Side-chain replacements in a nanobody directed at an Aha1-like domain

The target was an alphaproteobacterial protein containing an Activator of Hsp90 ATPase homologue 1/2-like C-terminal domain. The site lay along a helix near the end of the chain and extended over neighbouring strands and loops. The binder was a nanobody of 120 residues. All structures and binding effects described here came from computation, and none was measured.

Target sequence: MLARTEKMADDELVIERVFDAPVALVWRIWSDPEHLKRWFGPADFTCPVFELDFREGGTYRAMIHADKYGDSWFGGTFAQIRPNEKIVMSFAWEEGSGETHDTTITVTFAEKDGRTVQRFRQAPFPDVESRDSHYDGWSECLDKGLAYGERLAGEA

Starting nanobody: QVQLQESGGGLVQAGGSLRLSCAASGSILSTFSNGWYRQAPGKEREQVAGISRYGLTYYADSVKGRFTISRDNDTVYLQMNSLKPEDTAVYYCAAKLGIFGIYAPDSDYWGQGTQVTVSS

The two are predicted to dock like this:
Amino acid sequence: MLARTEKMADDELVIERVFDAPVALVWRIWSDPEHLKRWFGPADFTCPVFELDFREGGTYRAMIHADKYGDSWFGGTFAQIRPNEKIVMSFAWEEGSGETHDTTITVTFAEKDGRTVQRFRQAPFPDVESRDSHYDGWSECLDKGLAYGERLAGEA
Amino acid sequence: QVQLQESGGGLVQAGGSLRLSCAASGSILSTFSNGWYRQAPGKEREQVAGISRYGLTYYADSVKGRFTISRDNDTVYLQMNSLKPEDTAVYYCAAKLGIFGIYAPDSDYWGQGTQVTVSS
Repeated sequence: MLARTEKMADDELVIERVFDAPVALVWRIWSDPEHLKRWFGPADFTCPVFELDFREGGTYRAMIHADKYGDSWFGGTFAQIRPNEKIVMSFAWEEGSGETHDTTITVTFAEKDGRTVQRFRQAPFPDVESRDSHYDGWSECLDKGLAYGERLAGEA
Repeated sequence: QVQLQESGGGLVQAGGSLRLSCAASGSILSTFSNGWYRQAPGKEREQVAGISRYGLTYYADSVKGRFTISRDNDTVYLQMNSLKPEDTAVYYCAAKLGIFGIYAPDSDYWGQGTQVTVSS
């Protein structure tokens, strides 16, 4: 599979991370709410609540917190789950927390030489300002997920 | 308490170039998303360029290929090439703390503006 070499469309974001960890471990940090609560959110945020029915048609609802922003609630529904390969889910902030426009997140995982390439895509955004704001937030969040996943791998 | 100051504006002939700078006091600009906006007389303010915290860039269609935004720790730049009379406006820089689509309405900072005039 080719690495992405083109610029993103104005209404989408794409973020890749490479874990020095097997795909089963990376899958686990996305599929277990006790793991999600430990890494989810941008750099200064914690994730005190992550309710998760991890199956196709299941829902999730979560809250991240930072003193500057307060409690920020979001959620969605899983459209597709292919173990160790793919998650497709909707995403929107709840009224009062942030932008309520529905988007679709697709996360794919591929293992190569004992490492996992995770590709995160979200679209469509209503404008570039919204897209860039989420790009920055997910970049910080996925950096935390990378560090967390590699820390778990080192403990095994 | 972040203060932004634009510089580099002025009068230039069509086809010329200018480089705008936006200096910050009280904070490091790379902890914000940054943008350049312009407002011509009788028109709405429009964003011409942006750079996110992680370096993702945006350009309005009217300036693509001619303008380049860049940033170091304390300064955001707008390189404006192939200037046209239509680029005449007051240019403002902005720094925005909002992230992830989460509401943070009191965290936007704006400069006072610098005039750019492109003569035909």

Numbering ran sequentially along each chain, without an antibody scheme. In the starting model, the binder's CDR2 loop lay against the target helix around D136, while CDR3 reached between that helix and target residues P42, F45, I64, Y69 and W93. Each variant was made from, and compared with, the best design so far, called the working design.

Swapping in R53→Y/Y54→R left predicted binding about the same. In CDR2, position 53 gave up its salt bridge to target E140, while the new R54 paired with target E140 and D143 but lacked the tyrosine's contact with Y135. Some CDR3 hydrogen bonds also disappeared. Gains and losses may have cancelled, and the starting sequence was retained.

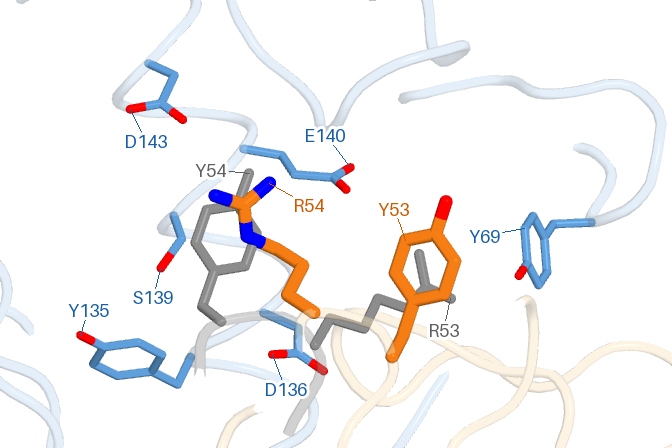
R53→Y/Y54→R near target Y135, D136, E140 and D143, with old side chains in gray, new ones in orange and target residues in blue. In every panel, a dashed line is a polar contact in that particular model; some don't hold up in repeat predictions, and the text doesn't count them.

Under R53→I/G98→Y, predicted affinity went up. I53 kept the backbone hydrogen bond and packing with target D136 but lost the salt bridge to E140. In CDR3, where glycine had only grazed target S133, Y98 lay against E99, E129 and S133 and hydrogen-bonded to E99. Binder I99 also gained contact with target P42 and F45. The added aromatic surface was a plausible source of the gain, although the replacements were not tested separately. Both were carried forward.

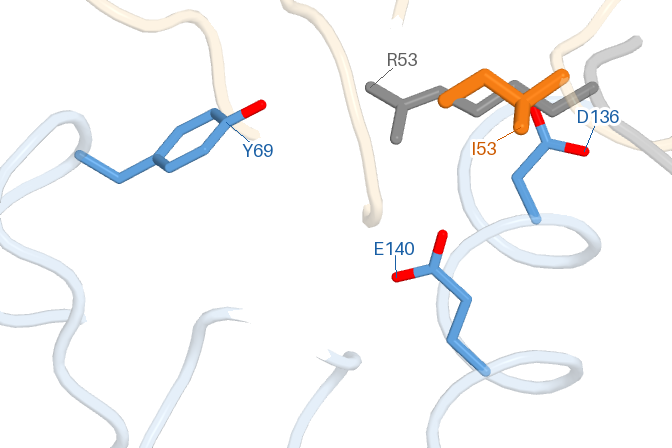
R53→I with target Y69, D136 and E140.

Y54→A on the binder raised computed binding above that of the working design. Alanine retained contact with target Y135 and D136, including the backbone hydrogen bond to D136, and gave up the ring's contacts with S139, E140 and D143. Those outer contacts were apparently dispensable, though their loss did not explain the improvement. A54 was kept.

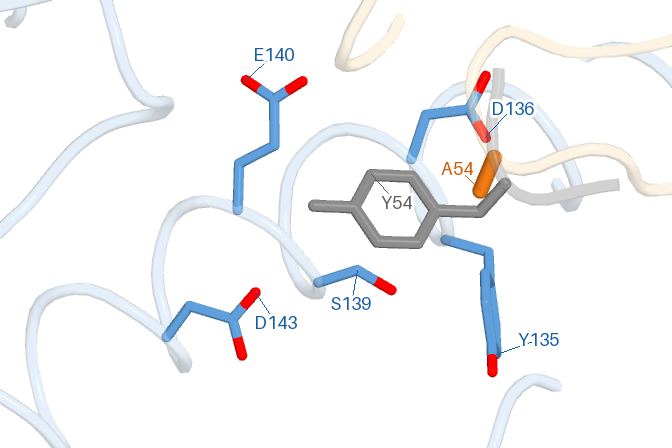
Y54→A with target Y135, D136, S139, E140 and D143.

With I99→V/F100→Y, modelled binding came out far weaker. I99 had touched target P42, F45, Y69, D136 and G137, whereas the shorter valine reached only P42. Y100 stayed in the pocket formed by target P42, I64, W93, G137 and W138 but no longer packed against H134. Either the reduced packing or a hydroxyl in largely nonpolar surroundings could have been responsible, and neither replacement was kept.

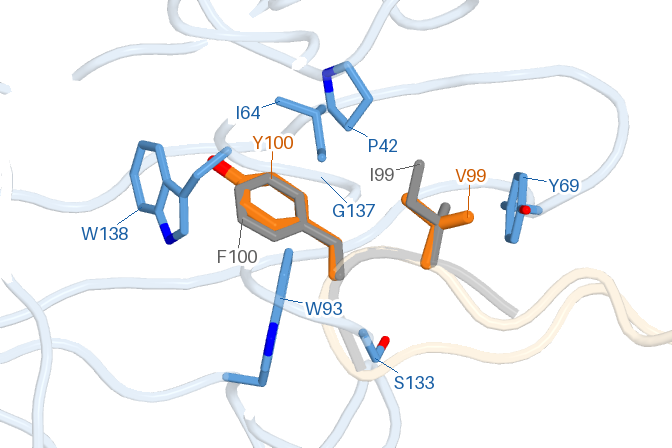
I99→V/F100→Y among target P42, I64, Y69, W93, G137 and W138.

Following S33→V/G101→S, the nanobody was predicted to bind more tightly. V33 in CDR1 made a glancing contact with target D136, where serine had made no steady one. S101 exchanged a backbone hydrogen bond with target E99 for packing against it, and kept its bond to S133. Nearby, binder Y98 lost its contacts with target E99 and E129 but gained a backbone hydrogen bond to Y69, and binder A104 met target K68. These mixed changes pointed to no single cause. Both replacements entered the working design.

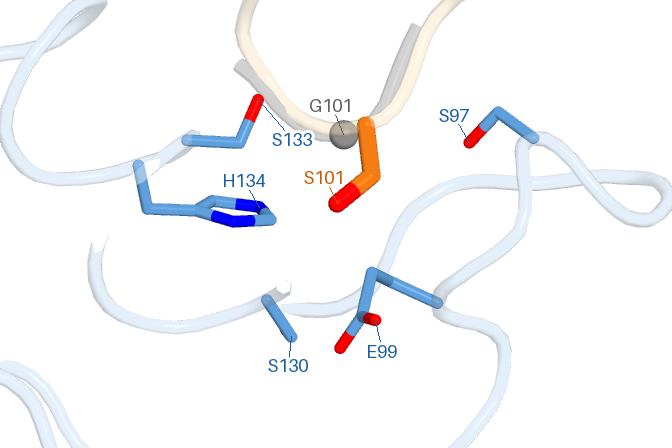
G101→S with target S97, E99, S130, S133 and H134.

For F100→N, predicted binding was far lower. The phenylalanine had been surrounded by target P42, I64, W93, H134, G137 and W138, and without it the nanobody could not be placed reliably on the target. A small polar amide was presumably a poor substitute for a ring in this hydrophobic pocket. This single replacement showed how much the model depended on F100, which was retained.

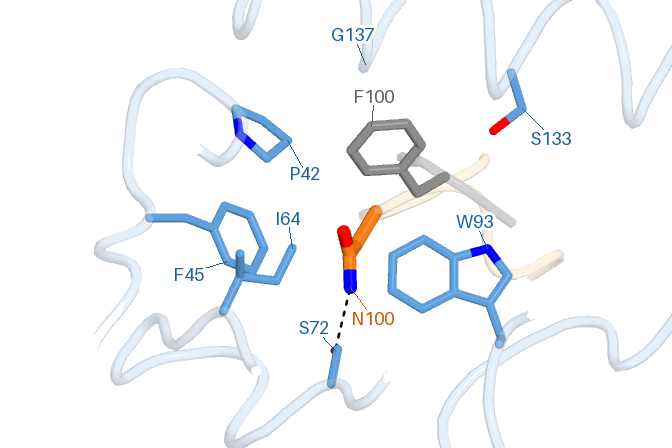
F100→N with target P42, F45, I64, W93, S133 and G137.

Swapping in I53→W/L56→G/F100→I/Y103→R made the nanobody a much weaker predicted binder, with no dependable model of the complex. Previously, I53 had rested on target D136, L56 on target D132 and Y135, and F100 in its pocket, while Y103 had made only marginal contact. Loss of the F100 ring was a likely contributor, given the preceding result, but the four effects could not be separated. The variant was set aside.

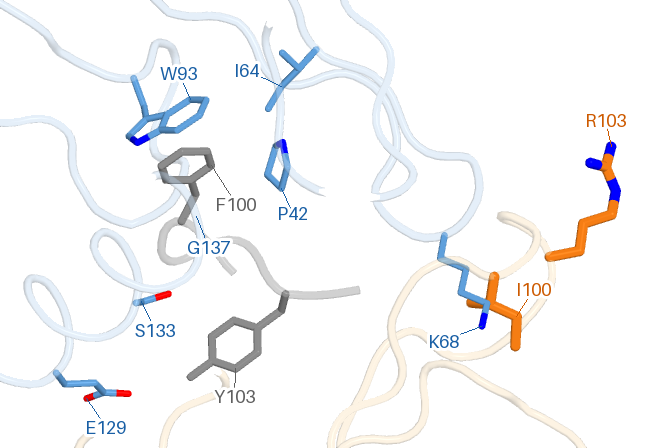
F100→I and Y103→R, with the variant laid onto the earlier design's pose, near target P42, I64, K68, W93 and E129.

Under S52→T, computed affinity fell sharply. Both serine and threonine at this CDR2 position hydrogen-bonded to target D136, and threonine added contact with D132, so the contacts did not account for the fall. One possibility was that the extra methyl group fitted poorly so close to the helix. S52 stayed in the working design.

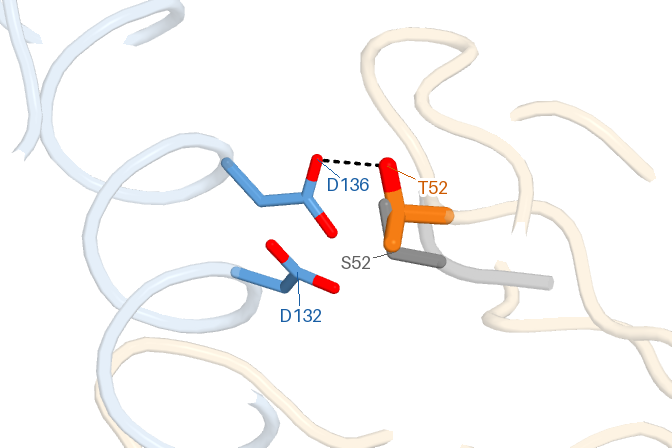
S52→T with target D132 and D136.

S52→I/L97→T/Y98→T/F100→V on the binder brought predicted binding far below that of the working design, and left the bound arrangement uncertain. The replacements removed the hydroxyl that had bonded to target D136, shortened the residues lying against target K68 and S133, and took the ring out of the hydrophobic pocket. Positions 52 and 100 had each already proved sensitive alone, so several causes were plausible. None of the four was kept.

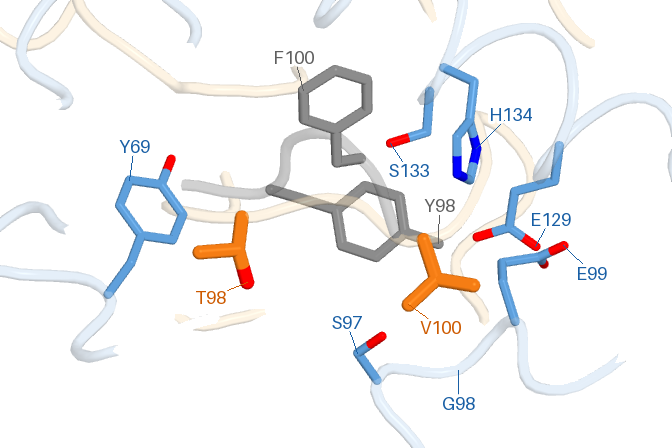
Y98→T and F100→V, with the variant laid onto the earlier design's pose, near target Y69, E99, E129, S133 and H134.

With L56→I/I99→N, binding was predicted to be far weaker, and no trustworthy placement emerged. L56 had covered target D132 and Y135, while I99 had spanned the gap from target P42, F45 and Y69 to the helix. Asparagine probably suited that mostly nonpolar surface poorly, although altered branching at position 56 could also have mattered. The working design was unchanged.

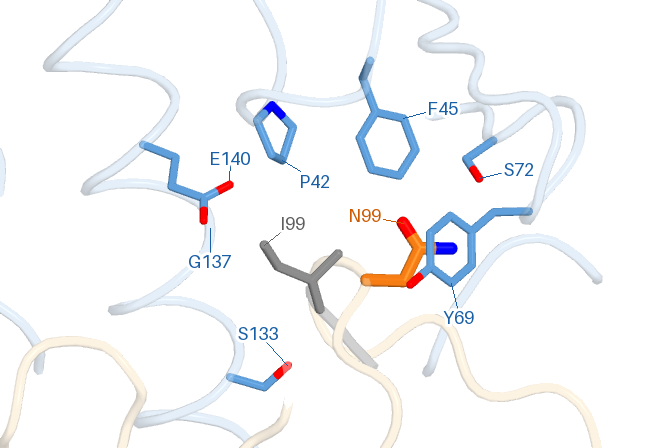
I99→N with target P42, F45, Y69 and G137.

Following L97→N/Y98→E, the nanobody was expected to bind much less tightly, and its position on the target was again unresolved. L97 had leaned on target K68, and Y98 had contacted target S133 and Y69. The pair traded hydrophobic surface for polar groups and introduced a negative charge near target E99 and E129, where repulsion was plausible. Both replacements were discarded.

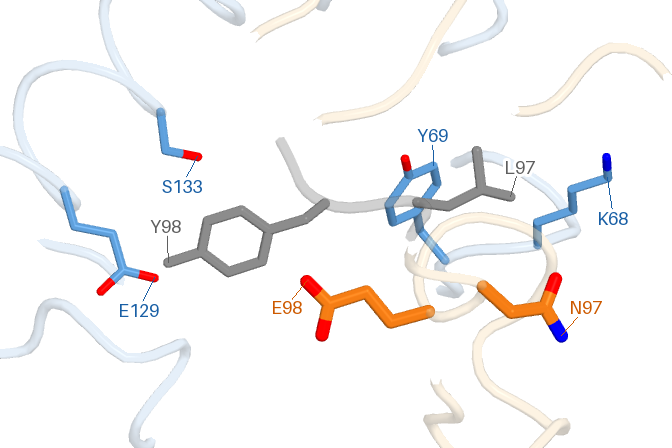
L97→N/Y98→E, with the variant laid onto the earlier design's pose, near target K68, Y69, E129 and S133.

For A54→E/S101→G/Y103→K/S107→G, modelled binding was higher. E54 preserved alanine's contacts and added one with target S139, despite lying near the like charge of E140. The restored G101 regained its backbone hydrogen bond with target E99, and binder Y98 recovered its contacts with target E99 and E129 while losing its bond to Y69. Packing against target K68 was also lost. K103 only brushed target Y69, and position 107 had no steady contact before or after. No one replacement could be credited, and all four were carried forward.

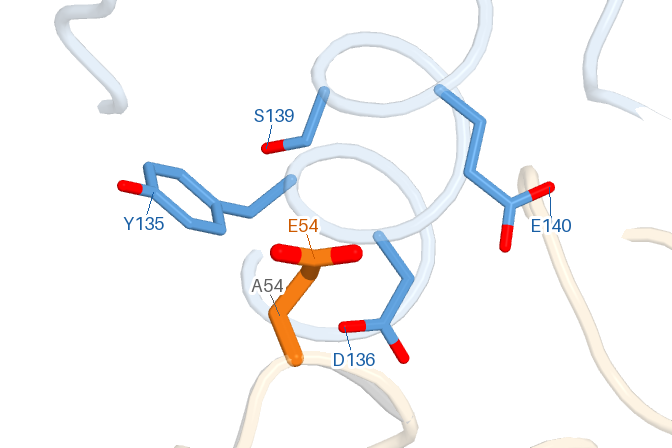
A54→E with target Y135, D136, S139 and E140.

Swapping in L56→R/G101→N gave a far weaker predicted binder that could not be positioned with confidence. Arginine put a long, charged side chain where leucine had met target D132 and Y135. Asparagine added bulk where the binder's backbone had bonded to target E99 and S133. Serine had been accommodated at position 101, so any crowding there would have reflected the larger amide, and the cause remained open. The variant was not adopted.

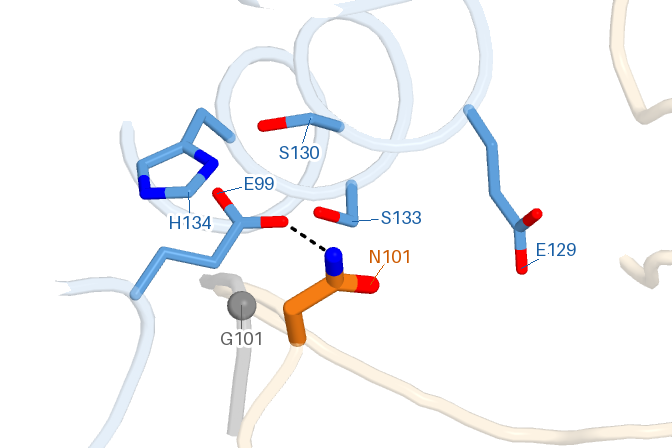
G101→N with target E99, E129, S130, S133 and H134.

Under Y98→D, predicted affinity dropped steeply. The tyrosine's hydrogen bond to target E99 and its packing against E99, E129 and S133 all disappeared, leaving a carboxylate close to target E129. Lost surface and charge repulsion probably acted together, in keeping with the earlier variant that carried glutamate here. Y98 was retained.

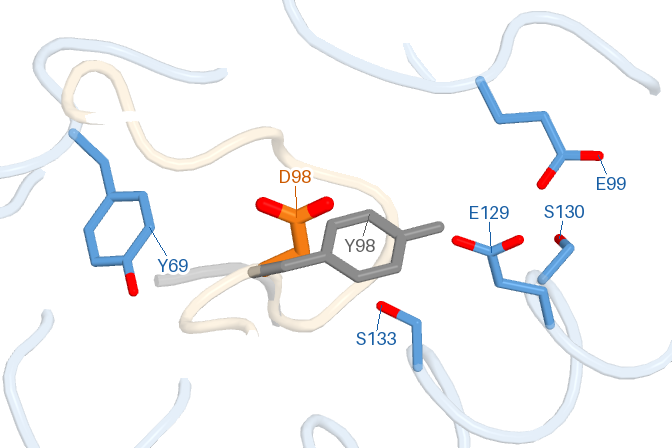
Y98→D with target Y69, E99, E129, S130 and S133.

I53→R/Y98→L/I102→N/P105→M on the binder lowered computed binding greatly. R53 restored the salt bridge to target E140, and binder K96 formed another with target E129. However, L98 lost contact with target E99, and N102 abandoned the isoleucine's packing against target F45, Y69, S72 and W93 for a hydrogen bond to the backbone of S97. M105 lost the proline's faint contacts. The new polar interactions apparently did not compensate for the lost packing, and the working design stood.

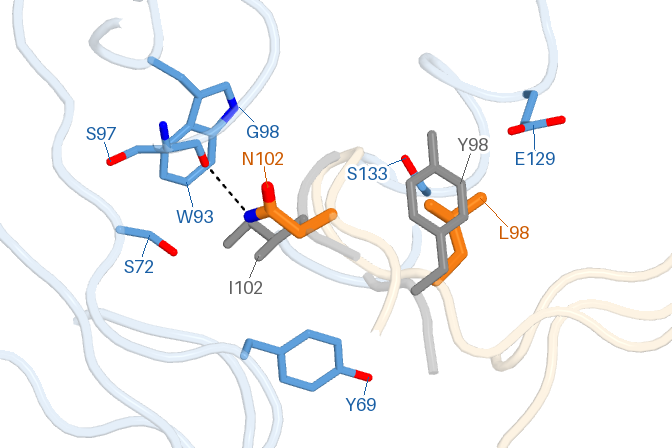
Y98→L and I102→N with target Y69, S72, W93, S97, E129 and S133.

With E54→R/Y98→S, predicted binding came out far weaker. R54 gained a salt bridge to target D143 and lost contact with Y135, while S98 scarcely reached target Y69 and S133. Because arginine at position 54 had appeared in an earlier neutral variant, loss of the tyrosine seemed the likelier cause. Serine is uncharged, which suggested that the ring mattered at position 98 quite apart from avoiding repulsion. Neither replacement was kept.

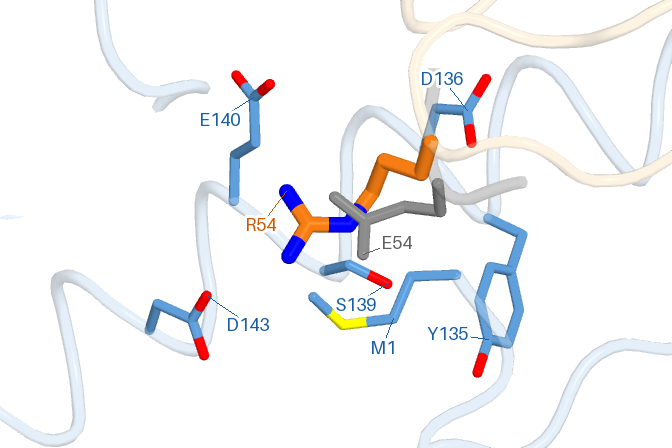
E54→R with target Y135, D136, S139, E140 and D143.

The best design overall therefore differed from the start by S33→V/R53→I/Y54→E/G98→Y/Y103→K/S107→G. It was predicted to bind far better than the starting nanobody, and its interface was modelled with confidence.

Final nanobody: QVQLQESGGGLVQAGGSLRLSCAASGSILSTFVNGWYRQAPGKEREQVAGISIEGLTYYADSVKGRFTISRDNDTVYLQMNSLKPEDTAVYYCAAKLYIFGIKAPDGDYWGQGTQVTVSS

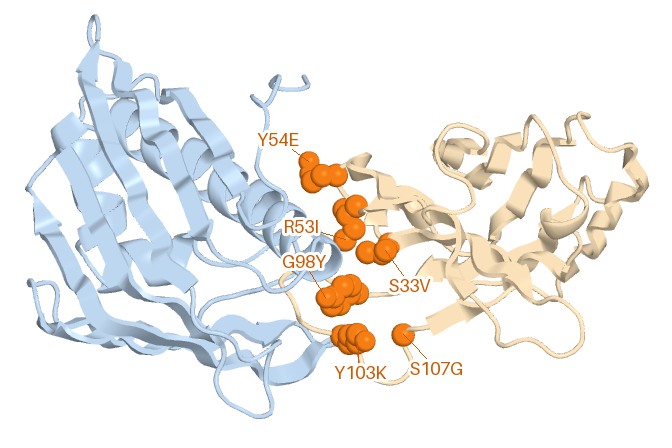
The final complex, with the target in pale blue, the binder in pale orange and side chains that differ from the start as orange spheres.

Taken together, the predictions favored an aromatic and hydrophobic CDR3. The clearest preferences were for phenylalanine at binder position 100, in the pocket lined by target P42, I64, W93 and W138, and tyrosine at position 98, against target E99, E129 and S133. Isoleucines at 99 and 102 covered the surface around target F45 and Y69, and a small glycine or serine suited 101, although that evidence came only from combined replacements.

In CDR2, the predictions favored serine at 52 and backbone hydrogen bonds from 53 and 54, all directed at target D136, with leucine at 56 present in every improved design. Positions 53 and 54 accepted varied side chains, and salt bridges to target E140 or D143 brought no evident benefit. The changes to avoid, on this computed evidence, were a branched residue at 52, an acidic or small residue at 98, and shorter or more polar side chains at 99, 100 and 102.